Designing an antibody Fv against a bacterial pyrophosphokinase

The starting design is an antibody Fv with no reliably predicted position on its target, bacterial 2-amino-4-hydroxy-6-hydroxymethyldihydropteridine pyrophosphokinase. Nothing here rests on measurement: every structure and outcome is a prediction.

Target: MKRQVIVAVVYLSIGSNMDDPEGSVAGAIGEILKDEGVELIGQGGYYETEPQGKLDQPWFVNTAVALKVDFSAGAALDKIKEIENKMGRKRSVKWGPRKIDIDIIFYDDLIVDTADLKIPHPLAAERRFVLRPLKDIDPDLTHPQLGKTVSELLNEIPEGRQRMRKIEAP

Starting design: VH: EVQLEQSGAELMKPGASVKISCKATGYIVTDFQMEWIKQRPGHSLEWIGEIDIEEGETYYNEKVKGKVTFTADASSNTAYMQLSSLTSEDSAVYYCARLTQLSAYWGQGTTLTVSS VL: DIELTQSPATLSVTPGDSVSLSCRASQSVVNMFHWYQQKSHESPRLLIKYATKLDSGIPSRFSGSGSGTDFTLSINSVETEDFGVYFCQQLQSSPTTFGGGTKLDIK

This is the structural model for those sequences.
Amino acid sequence: MKRQVIVAVVYLSIGSNMDDPEGSVAGAIGEILKDEGVELIGQGGYYETEPQGKLDQPWFVNTAVALKVDFSAGAALDKIKEIENKMGRKRSVKWGPRKIDIDIIFYDDLIVDTADLKIPHPLAAERRFVLRPLKDIDPDLTHPQLGKTVSELLNEIPEGRQRMRKIEAP
Amino acid sequence: EVQLEQSGAELMKPGASVKISCKATGYIVTDFQMEWIKQRPGHSLEWIGEIDIEEGETYYNEKVKGKVTFTADASSNTAYMQLSSLTSEDSAVYYCARLTQLSAYWGQGTTLTVSS
Amino acid sequence: DIELTQSPATLSVTPGDSVSLSCRASQSVVNMFHWYQQKSHESPRLLIKYATKLDSGIPSRFSGSGSGTDFTLSINSVETEDFGVYFCQQLQSSPTTFGGGTKLDIK
């Protein structure tokens, strides 16, 4: 009996602002890459980024990865949640400090809008900390709903908003 | 390794303009934001602003808005700060820097003296 | 803007003394906070990052403590090379700001 072969490209946004945020982000990538169904095909730069919402918290470190995967978008979500739980995600306050936060931004050109999964990520097009590392991977990466590249979307964010700085990779 | 080399001291008259350079070695200047800092004698360090050279975005301290312009030249790996309409209050040492939560690299400073 | 108030303005000590320098922020900066040393005619040198972490190559006689609004730089057994001015910096809010400095002088 022949199984369907899945080959898809998934783009993840990864962030942390607790403990050792650079080490936490790199560690999460290490956990992701333990899966035999995952191949790293691109990675963005690391950035210090201004917190959104609650401003009385440390700045985040953010990056992005492009992964070639052999599993569905739903399976990707399940695997991500497992890694977040393993790495001690805490929900003491909404918008508060996070050990690790992993979001699916794109899964090929797929559009998913269910209660449990939204792809493309609904806020990605408005977030500099998502778009800038994705531009490092592929400036021509195109949002399947908006028809705009990550470069174009990034340029639409008002100057002086959502401050960030590129840092050395850990 | 990473070094920021600034242009030499400047003696200027009031009302003139000056352009201070900051040449990066040990990294590609477009890879990281460049910050500019002012230090007047007897005063604290004052952040002037920063330029994201890759994106061409500039962020200025409101206190210096209209006084300062940041530019860069990727081919020479050099950032620039231009000060206009100079007054004696602009007499200071000016630093370029690459500042993060993890690292700090400072230029050697450029002394600007504005006197009639 | 977040104001950083350093105290004392000047501190005169003999080599071998231990000292503490204070920096107070007008609002919380959590731990987005650095300490610098600046010697005469030199650019600032990073000593302490994230309020408590020694930068590479900084002697262990330097230490930082505090979070939120109250920060302390400690020097255990001051050496002659430690004399100069010490600045604090916050990076939590734009614009980044610096304290007025504490001058560490030989007695």
């Amino acid at each position: 009996m022949k199984r369907q072969v899945i080959v898809a490209v998934v783009y993840l946004s990864i962030g942390s602002n607790m403990d050792d945020p650079e080490g936490s982000v790199a560690g999460a990538i290490g956990e992701i890459l333990k899966d035999e169904g995952v191949e790293l095909i691109g990675q963005g730069g690391y950035y210090e980024t201004e917190p959104q919402g609650k401003l009385d918290q440390p700045w985040f470190v953010n990056t992005a990865v492009a992964l070639k995967v052999d599993f569905s978008a739903g399976a990707a979500l399940d695997k991500i949640k497992e890694i977040e739980n393993k790495m001690g995600r805490k929900r003491s306050v909404k918008w508060g400090p996070r050990k690790i936060d992993i979001d699916i931004i794109f899964y090929d050109d797929l559009i998913v809008d269910t209660a449990d999964l939204k792809i493309p990520h609904p806020l990605a097009a408005e977030r500099r900390f998502v778009l800038r590392p994705l531009k490092d991977i592929d400036p021509d990466l195109t949002h399947p709903q908006l028809g705009k590249t990550v470069s174009e979307l990034l340029n639409e964010i008002p100057e002086g908003r959502q401050r960030m700085r590129k840092i050395e990779a850990p | 390794e990473v070094q920021l080399e600034q242009s030499g001291a400047e003696l200027m008259k009031p009302g003139a303009s000056v352009k201070i350079s900051c040449k990066a070695t040990g990294y590609i200047v477009t890879d990281f934001q460049m910050e500019w800092i002012k230090q007047r004698p007897g005063h604290s360090l004052e952040w002037i602003g920063e330029i994201d050279i890759e994106e061409g975005e500039t962020y200025y301290n409101e206190k210096v808005k209209g006084k300062v312009t940041f530019t860069a030249d990727a081919s020479s790996n050099t950032a620039y700060m231009q000060l206009s309409s100079l007054t004696s209050e602009d007499s200071a040492v000016y630093y370029c820097a690459r500042l993060t939560q993890l690292s700090a690299y400072w230029g050697q400073g450029t002394t600007l003296t504005v006197s009639s | 803007d977040i104001e950083l108030t350093q105290s004392p303005a000047t501190l005169s000590v003999t080599p071998g003394d231990s000292v503490s320098l204070s920096c107070r922020a007008s609002q919380s900066v959590v731990n987005m906070f650095h300490w610098y040393q600046q010697k005469s005619h030199e650019s600032p040198r990073l000593l302490i990052k994230y309020a408590t972490k020694l930068d590479s190559g900084i002697p262990s006689r330097f230490s930082g403590s505090g979070s939120g609004t109250d920060f302390t730089l400690s020097i255990n057994s001051v050496e002659t090379e430690d004399f100069g001015v010490y600045f604090c910096q916050q990076l939590q809010s734009s614009p980044t700001t610096f304290g007025g400095g504490t001058k560490l002088d030989i007695k």

Numbering is sequential along each chain. Binder residues are marked VH or VL; all others belong to the target. Each round modifies the best design so far and is compared with it.

1. Q: With no dependable contacts yet for either old residue, what do VH Q33N and VL S94L do?

A: The design ranks better, and both are kept. VH N33 lies against R165 and VL L94 against R163. Leucine may suit the arginine's hydrocarbon stem, though neither substitution is tested alone.

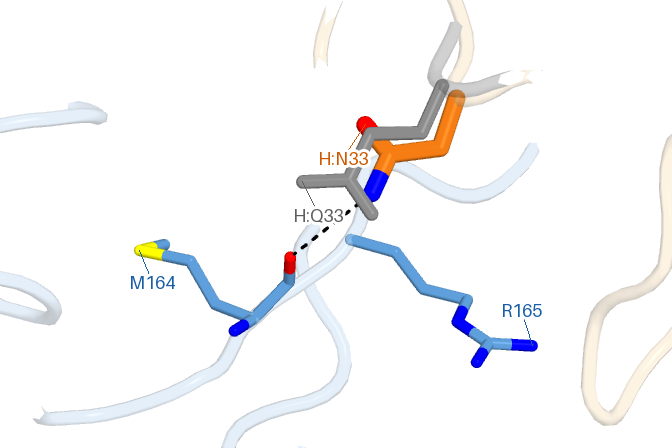
VH Q33N near M164 and R165, with the old side chain gray, the new one orange and target residues blue. The close-ups each come from a single predicted structure, whose polar contacts are dashed; only those that persist from model to model count as bonds in the text.

2. Q: VH E35 forms a salt bridge with R165, VH E50 bridges R163 and R165, and VH Y105 grazes E168. What follows from VH E35R, VH E50Q and VH Y105F?

A: Predicted binding is far weaker, and the set is dropped. The Fv can no longer be placed reliably, probably because two acids facing arginines are gone, one replaced by a positive charge.

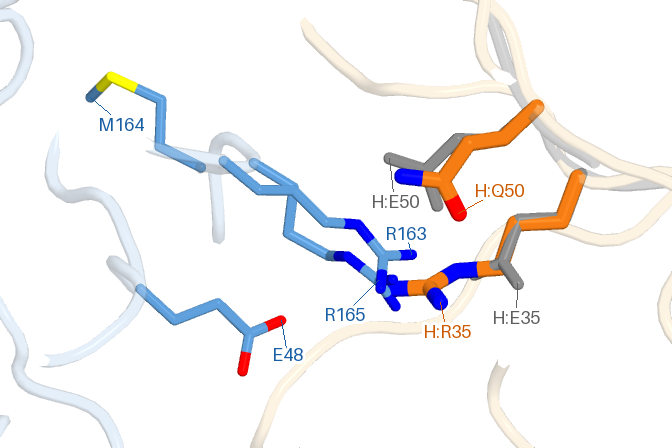
VH E50Q and VH E35R, overlaid on the earlier pose, near R163 and R165.

3. Q: VH E55 pairs with R132 and K135, while VH S103 hydrogen-bonds to E168. How do VH E55F and VH S103N fare?

A: The variant ranks far worse and is discarded. Its position is uncertain. Phenylalanine cannot form salt bridges to the basic helix, a plausible cost, although the larger asparagine may also contribute.

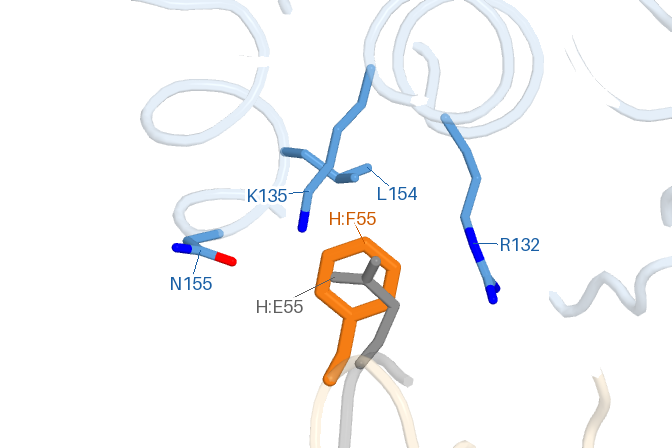
VH E55F near R132, K135 and L154.

4. Q: VH L99 hydrogen-bonds through its backbone to R165. What does VH L99R do?

A: By the model, the Fv is far less likely to bind, so leucine stays. No dependable pose emerges. Arginine probably adds unwelcome length and positive charge near R165.

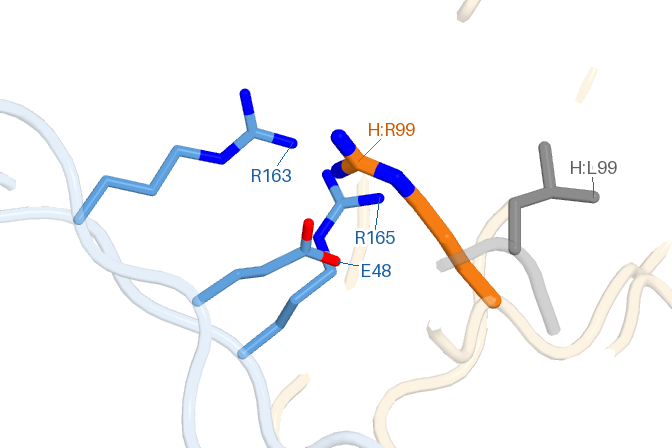
VH L99R, overlaid on the earlier pose, near E48, R163 and R165.

5. Q: VH L102 rests against E22, I167 and E168, and VL N31 brushes P58. What happens with VH L102M and VL N31Q?

A: The design is predicted to bind worse, and neither is kept. Its placement is unresolved. Branched leucine may fit here better than flexible methionine, but the two effects cannot be separated.

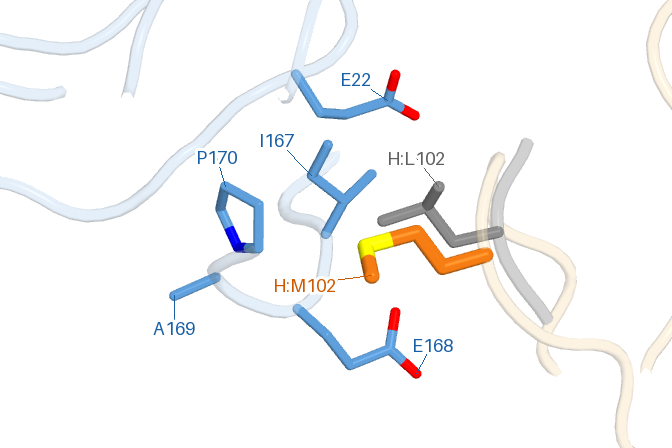
VH L102M near E22, I167 and E168.

6. Q: VH E50 pairs with R163 and R165, VH E57 pairs with R128, and VH Q101 hydrogen-bonds to E48. What comes of VH E50T, VH E57L and VH Q101D?

A: This combination ranks far worse and is dropped. It has no trustworthy pose. Likely causes include the removed salt bridges and an aspartate facing the negative E48.

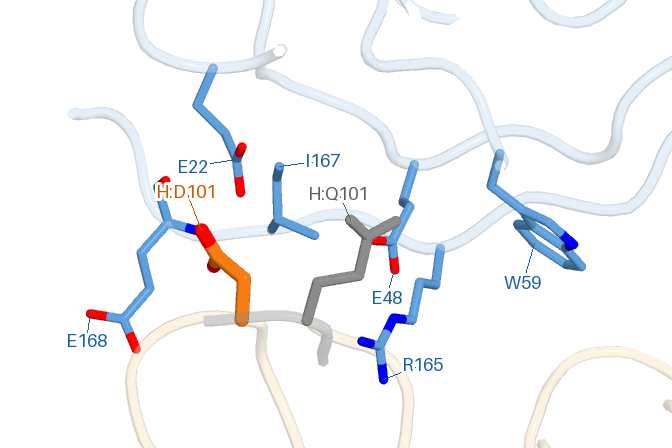
VH Q101D near E22, E48 and I167.

7. Q: VH Q101 lies against E48, hydrogen-bonding through both backbone and side chain. What does VH Q101R do?

A: The modelled interface improves greatly, and the substitution is kept. Arginine forms salt bridges with E22 and E48 and contacts P21, V61 and I167. Matching this acidic patch apparently outweighs losses elsewhere, including the bridge from VH E57 to R128.

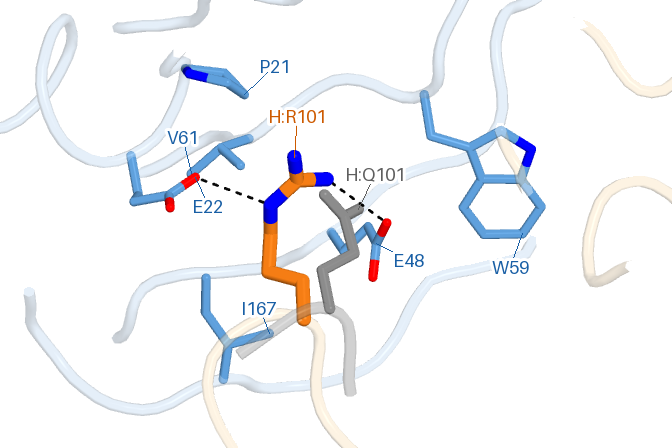
VH Q101R near P21, E22, E48 and V61.

8. Q: VH D31 grazes K166, VH R98 pairs with E168, VH R101 pairs with E22 and E48, and VL Q92 hydrogen-bonds to the L55 backbone. How do VH D31N, VH R98Y, VH R101S and VL Q92N fare?

A: Predicted binding is much weaker, and none is retained. The pose becomes uncertain. Removing both arginines from their acidic partners is the likeliest cause.

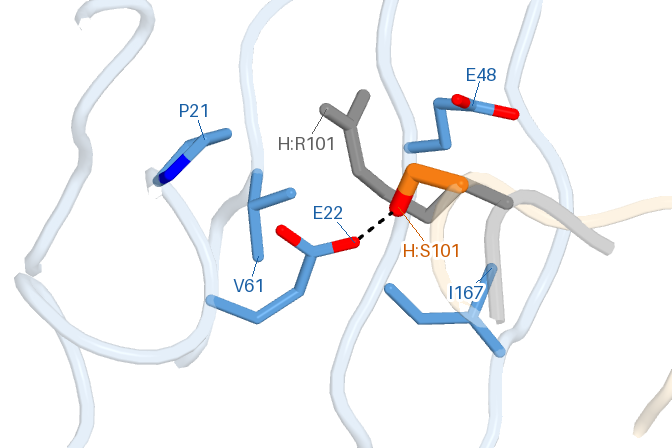
VH R101S near E22, E48 and I167.

9. Q: VH F32 contacts K166 through E168, VH T100 contacts I167 and hydrogen-bonds to E168, VL V30 covers D56 through P58, and VL L94 meets R163. What follows from VH F32Y, VH T100N, VL V30F and VL L94I?

A: The design is predicted to bind better, and all carry forward. VH N100 adds a hydrogen bond to the K166 backbone, VH Y32 leaves E168, and both VL positions keep their partners. VH E57 also regains R128. The new bond and a broader VL F30 surface may help, but neither is isolated.

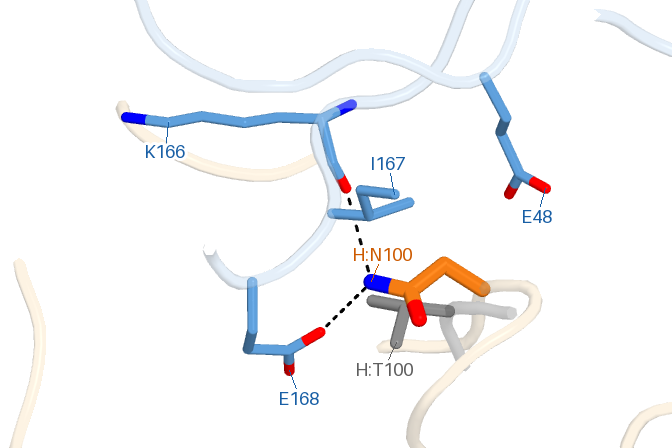
VH T100N near K166, I167 and E168.

10. Q: VH Y59 lies on G160 and R163, VH N100 bonds to E168 and the K166 backbone, and VL S93 skims R163. What do VH Y59I, VH N100Q and VL S93R do?

A: The modelled interface deteriorates sharply, so all are dropped. VH I59 loses G160, VH Q100 trades the earlier bonds for one to the E168 backbone, and VL R93 only brushes L55. Glutamine may be too long here, since VH R101 and VH L102 also lose contacts, but the blame could be shared.

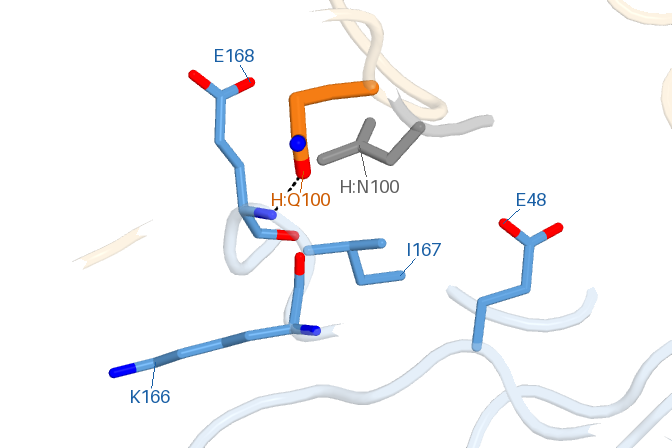
VH N100Q near K166, I167 and E168.

11. Q: VL S93 makes only glancing contact with R163. What does VL S93A change?

A: The ranking is essentially unchanged, and serine stays. Alanine has no persistent target contact, suggesting that the hydroxyl contributes little.

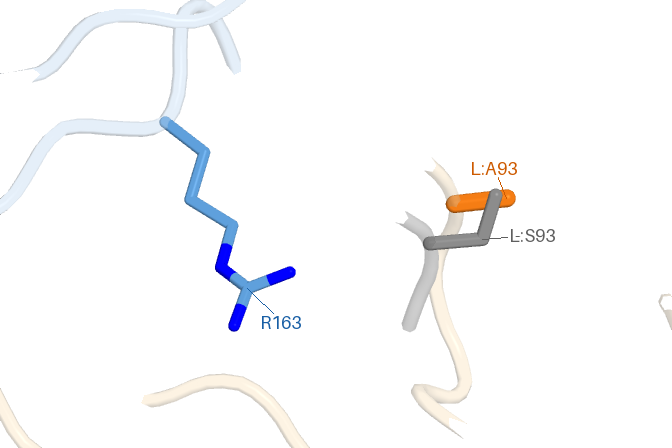
VL S93A near R163.

12. Q: VH D31 and VH L99 lightly touch K166 and R165, respectively, while VL Q92 hydrogen-bonds with W59 and the Q57 backbone. How do VH D31E, VH L99I and VL Q92Y fare?

A: Predicted binding is stronger, and all are kept. VL Y92 preserves those bonds and settles against W59, while both VH contacts remain marginal. Aromatic packing is a plausible explanation, though untested alone.

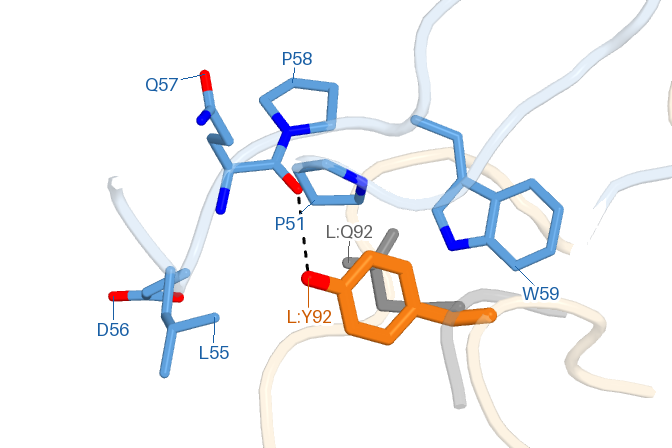
VL Q92Y near L55, Q57 and W59.

13. Q: VL K53 just reaches E22. What happens with VL K53R?

A: Predicted binding is about the same, so lysine remains. Arginine forms salt bridges with D20 and E22, but VH E57 now sits near the like-charged E159. That repulsion, or the cost of shedding water, may offset the gain.

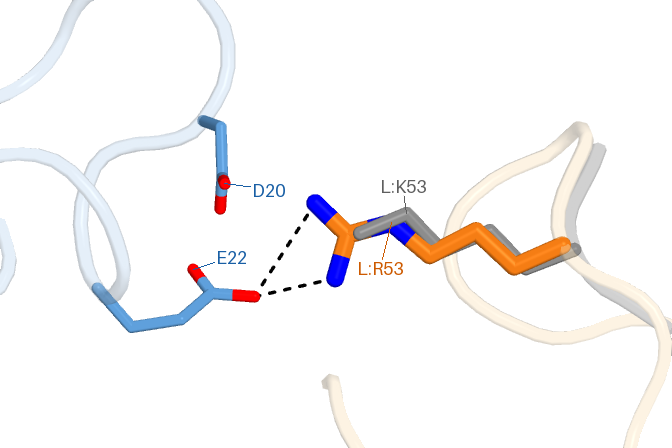
VL K53R near D20 and E22.

14. Q: VH E57 pairs with R128 and lies against E159, whereas VL D55 and VL T96 have no lasting target contacts. What comes of VH E57I, VL D55N and VL T96E?

A: The Fv is more likely to bind, by the model, and all carry forward. VL E96 forms salt bridges with R163 and R165, VH I57 loses R128 but still contacts E159, and VL N55 remains unengaged. The new bridges and the removal of an acid beside E159 could both help.

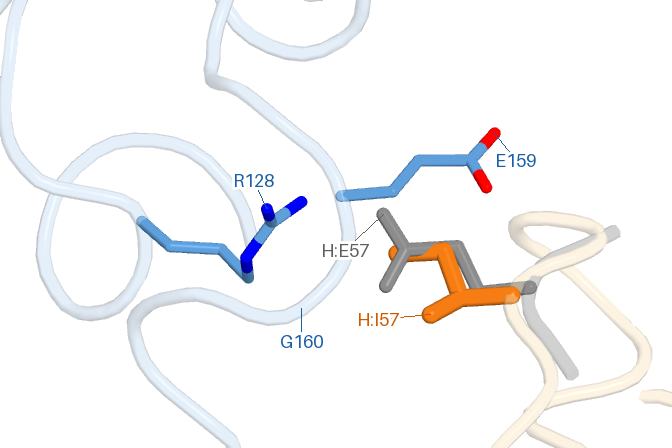
VH E57I near R128, E159 and G160.

15. Q: VH E31 grazes K166, VH Y32 rests on K166 and I167, and VL S93 skims R163. What do VH E31M, VH Y32R and VL S93R do?

A: The variant ranks far worse and is discarded. VH M31 makes no stable contact, and VL R93 only faint ones. VH R32 hydrogen-bonds to Y47 but leaves I167 and approaches R132, while VH N33 loses M164 and R165. Added positive charge near target arginines may be responsible.

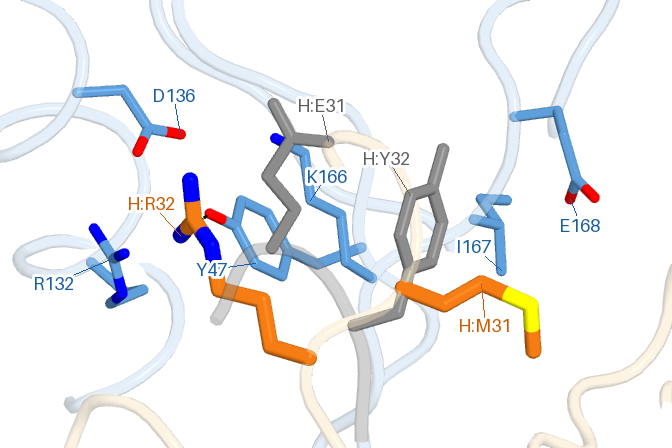
VH Y32R and VH E31M near Y47, R132 and K166.

16. Q: VH R101 forms salt bridges with E22 and E48, and its backbone bonds to E48. What does VH R101Q do?

A: The design ranks about the same, and arginine is retained. Glutamine keeps the backbone bond and packing at E48, while VL Y50 gains contact with P21 and VL K53 pairs with D20. These contacts, or the substitutions kept since round 7, may explain why arginine now matters less.

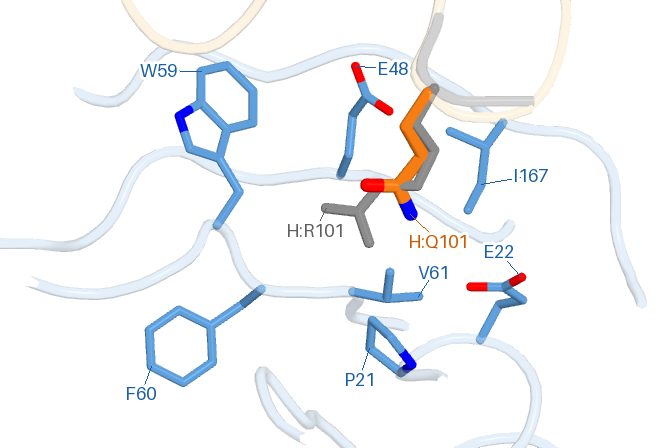
VH R101Q near P21, E22 and E48.

17. Q: VH R101 pairs with E22 and E48, VL K53 pairs with E22, VL N55 has no regular partner, and VL S93 brushes R163. How do VH R101N, VL K53R, VL N55Q and VL S93A fare?

A: Predicted binding is weaker, and none is kept. Those VL positions keep their contact patterns, but VH N101 shifts to I167 and E168, VH N100 loses its K166 bond, and VH L102 leaves I167. Asparagine may be too short to hold the loop against E48, though it is not tested alone.

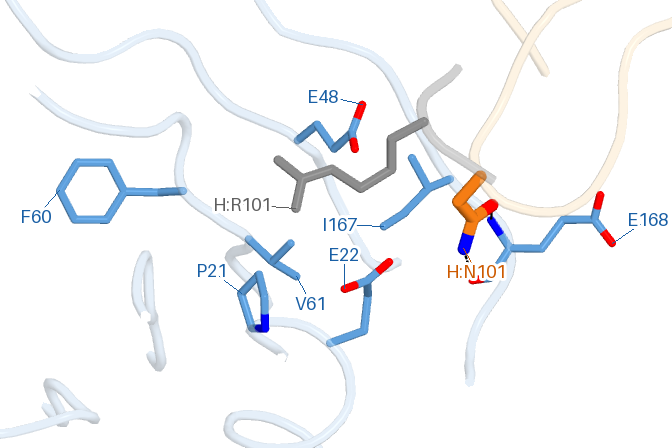
VH R101N near E48, I167 and E168.

The best design overall comes from round 14. It ranks far better than the start and has a confidently predicted interface.

Final design: VH: EVQLEQSGAELMKPGASVKISCKATGYIVTEYNMEWIKQRPGHSLEWIGEIDIEEGITYYNEKVKGKVTFTADASSNTAYMQLSSLTSEDSAVYYCARINRLSAYWGQGTTLTVSS VL: DIELTQSPATLSVTPGDSVSLSCRASQSVFNMFHWYQQKSHESPRLLIKYATKLNSGIPSRFSGSGSGTDFTLSINSVETEDFGVYFCQQLYSIPETFGGGTKLDIK

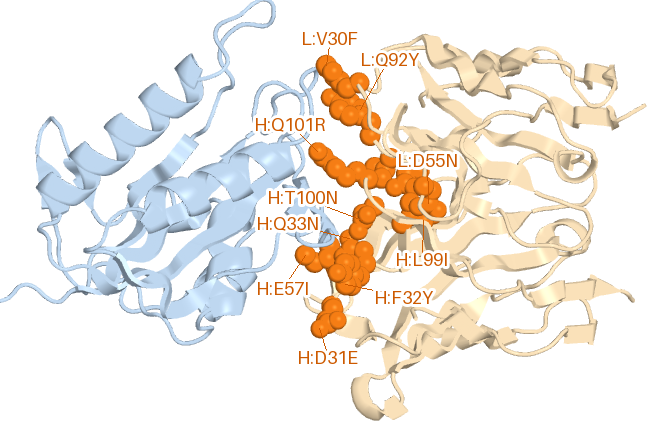
The final complex, with the target pale blue, the binder pale orange and side chains that differ from the start as orange spheres.

The predictions favor a binder that matches each charged patch of this target. Acids at VH 50 and VL 96 face R163 and R165, and acids at VH 54 and VH 55 face the helix bearing R132 and K135. Conversely, VH R98 meets E168 and VL K53 meets E22. VH 101 appears to need a long hydrogen-bond donor beside E48: arginine is far better early on, but glutamine does about as well in the final design.

Small polar residues supply hydrogen bonds along M164 through E168, from VH N33, VH N100 and VH S103. Aromatic or branched side chains supply packing: VH Y32 and VH L102 at I167, VH Y59 and VL I94 at R163, VH I57 at E159, and VL F30 and VL Y92 along D56 through W59. Most of these preferences are inferred from contacts and grouped substitutions.

The predictions argue most directly against arginine at VH 99. With less certainty, they also disfavor arginine at VH 32, VH 35 or VL 93, removing the acids at VH 50 or VH 55, lengthening VH N100, and short side chains at VH 101. An extra salt bridge does not by itself ensure stronger predicted binding.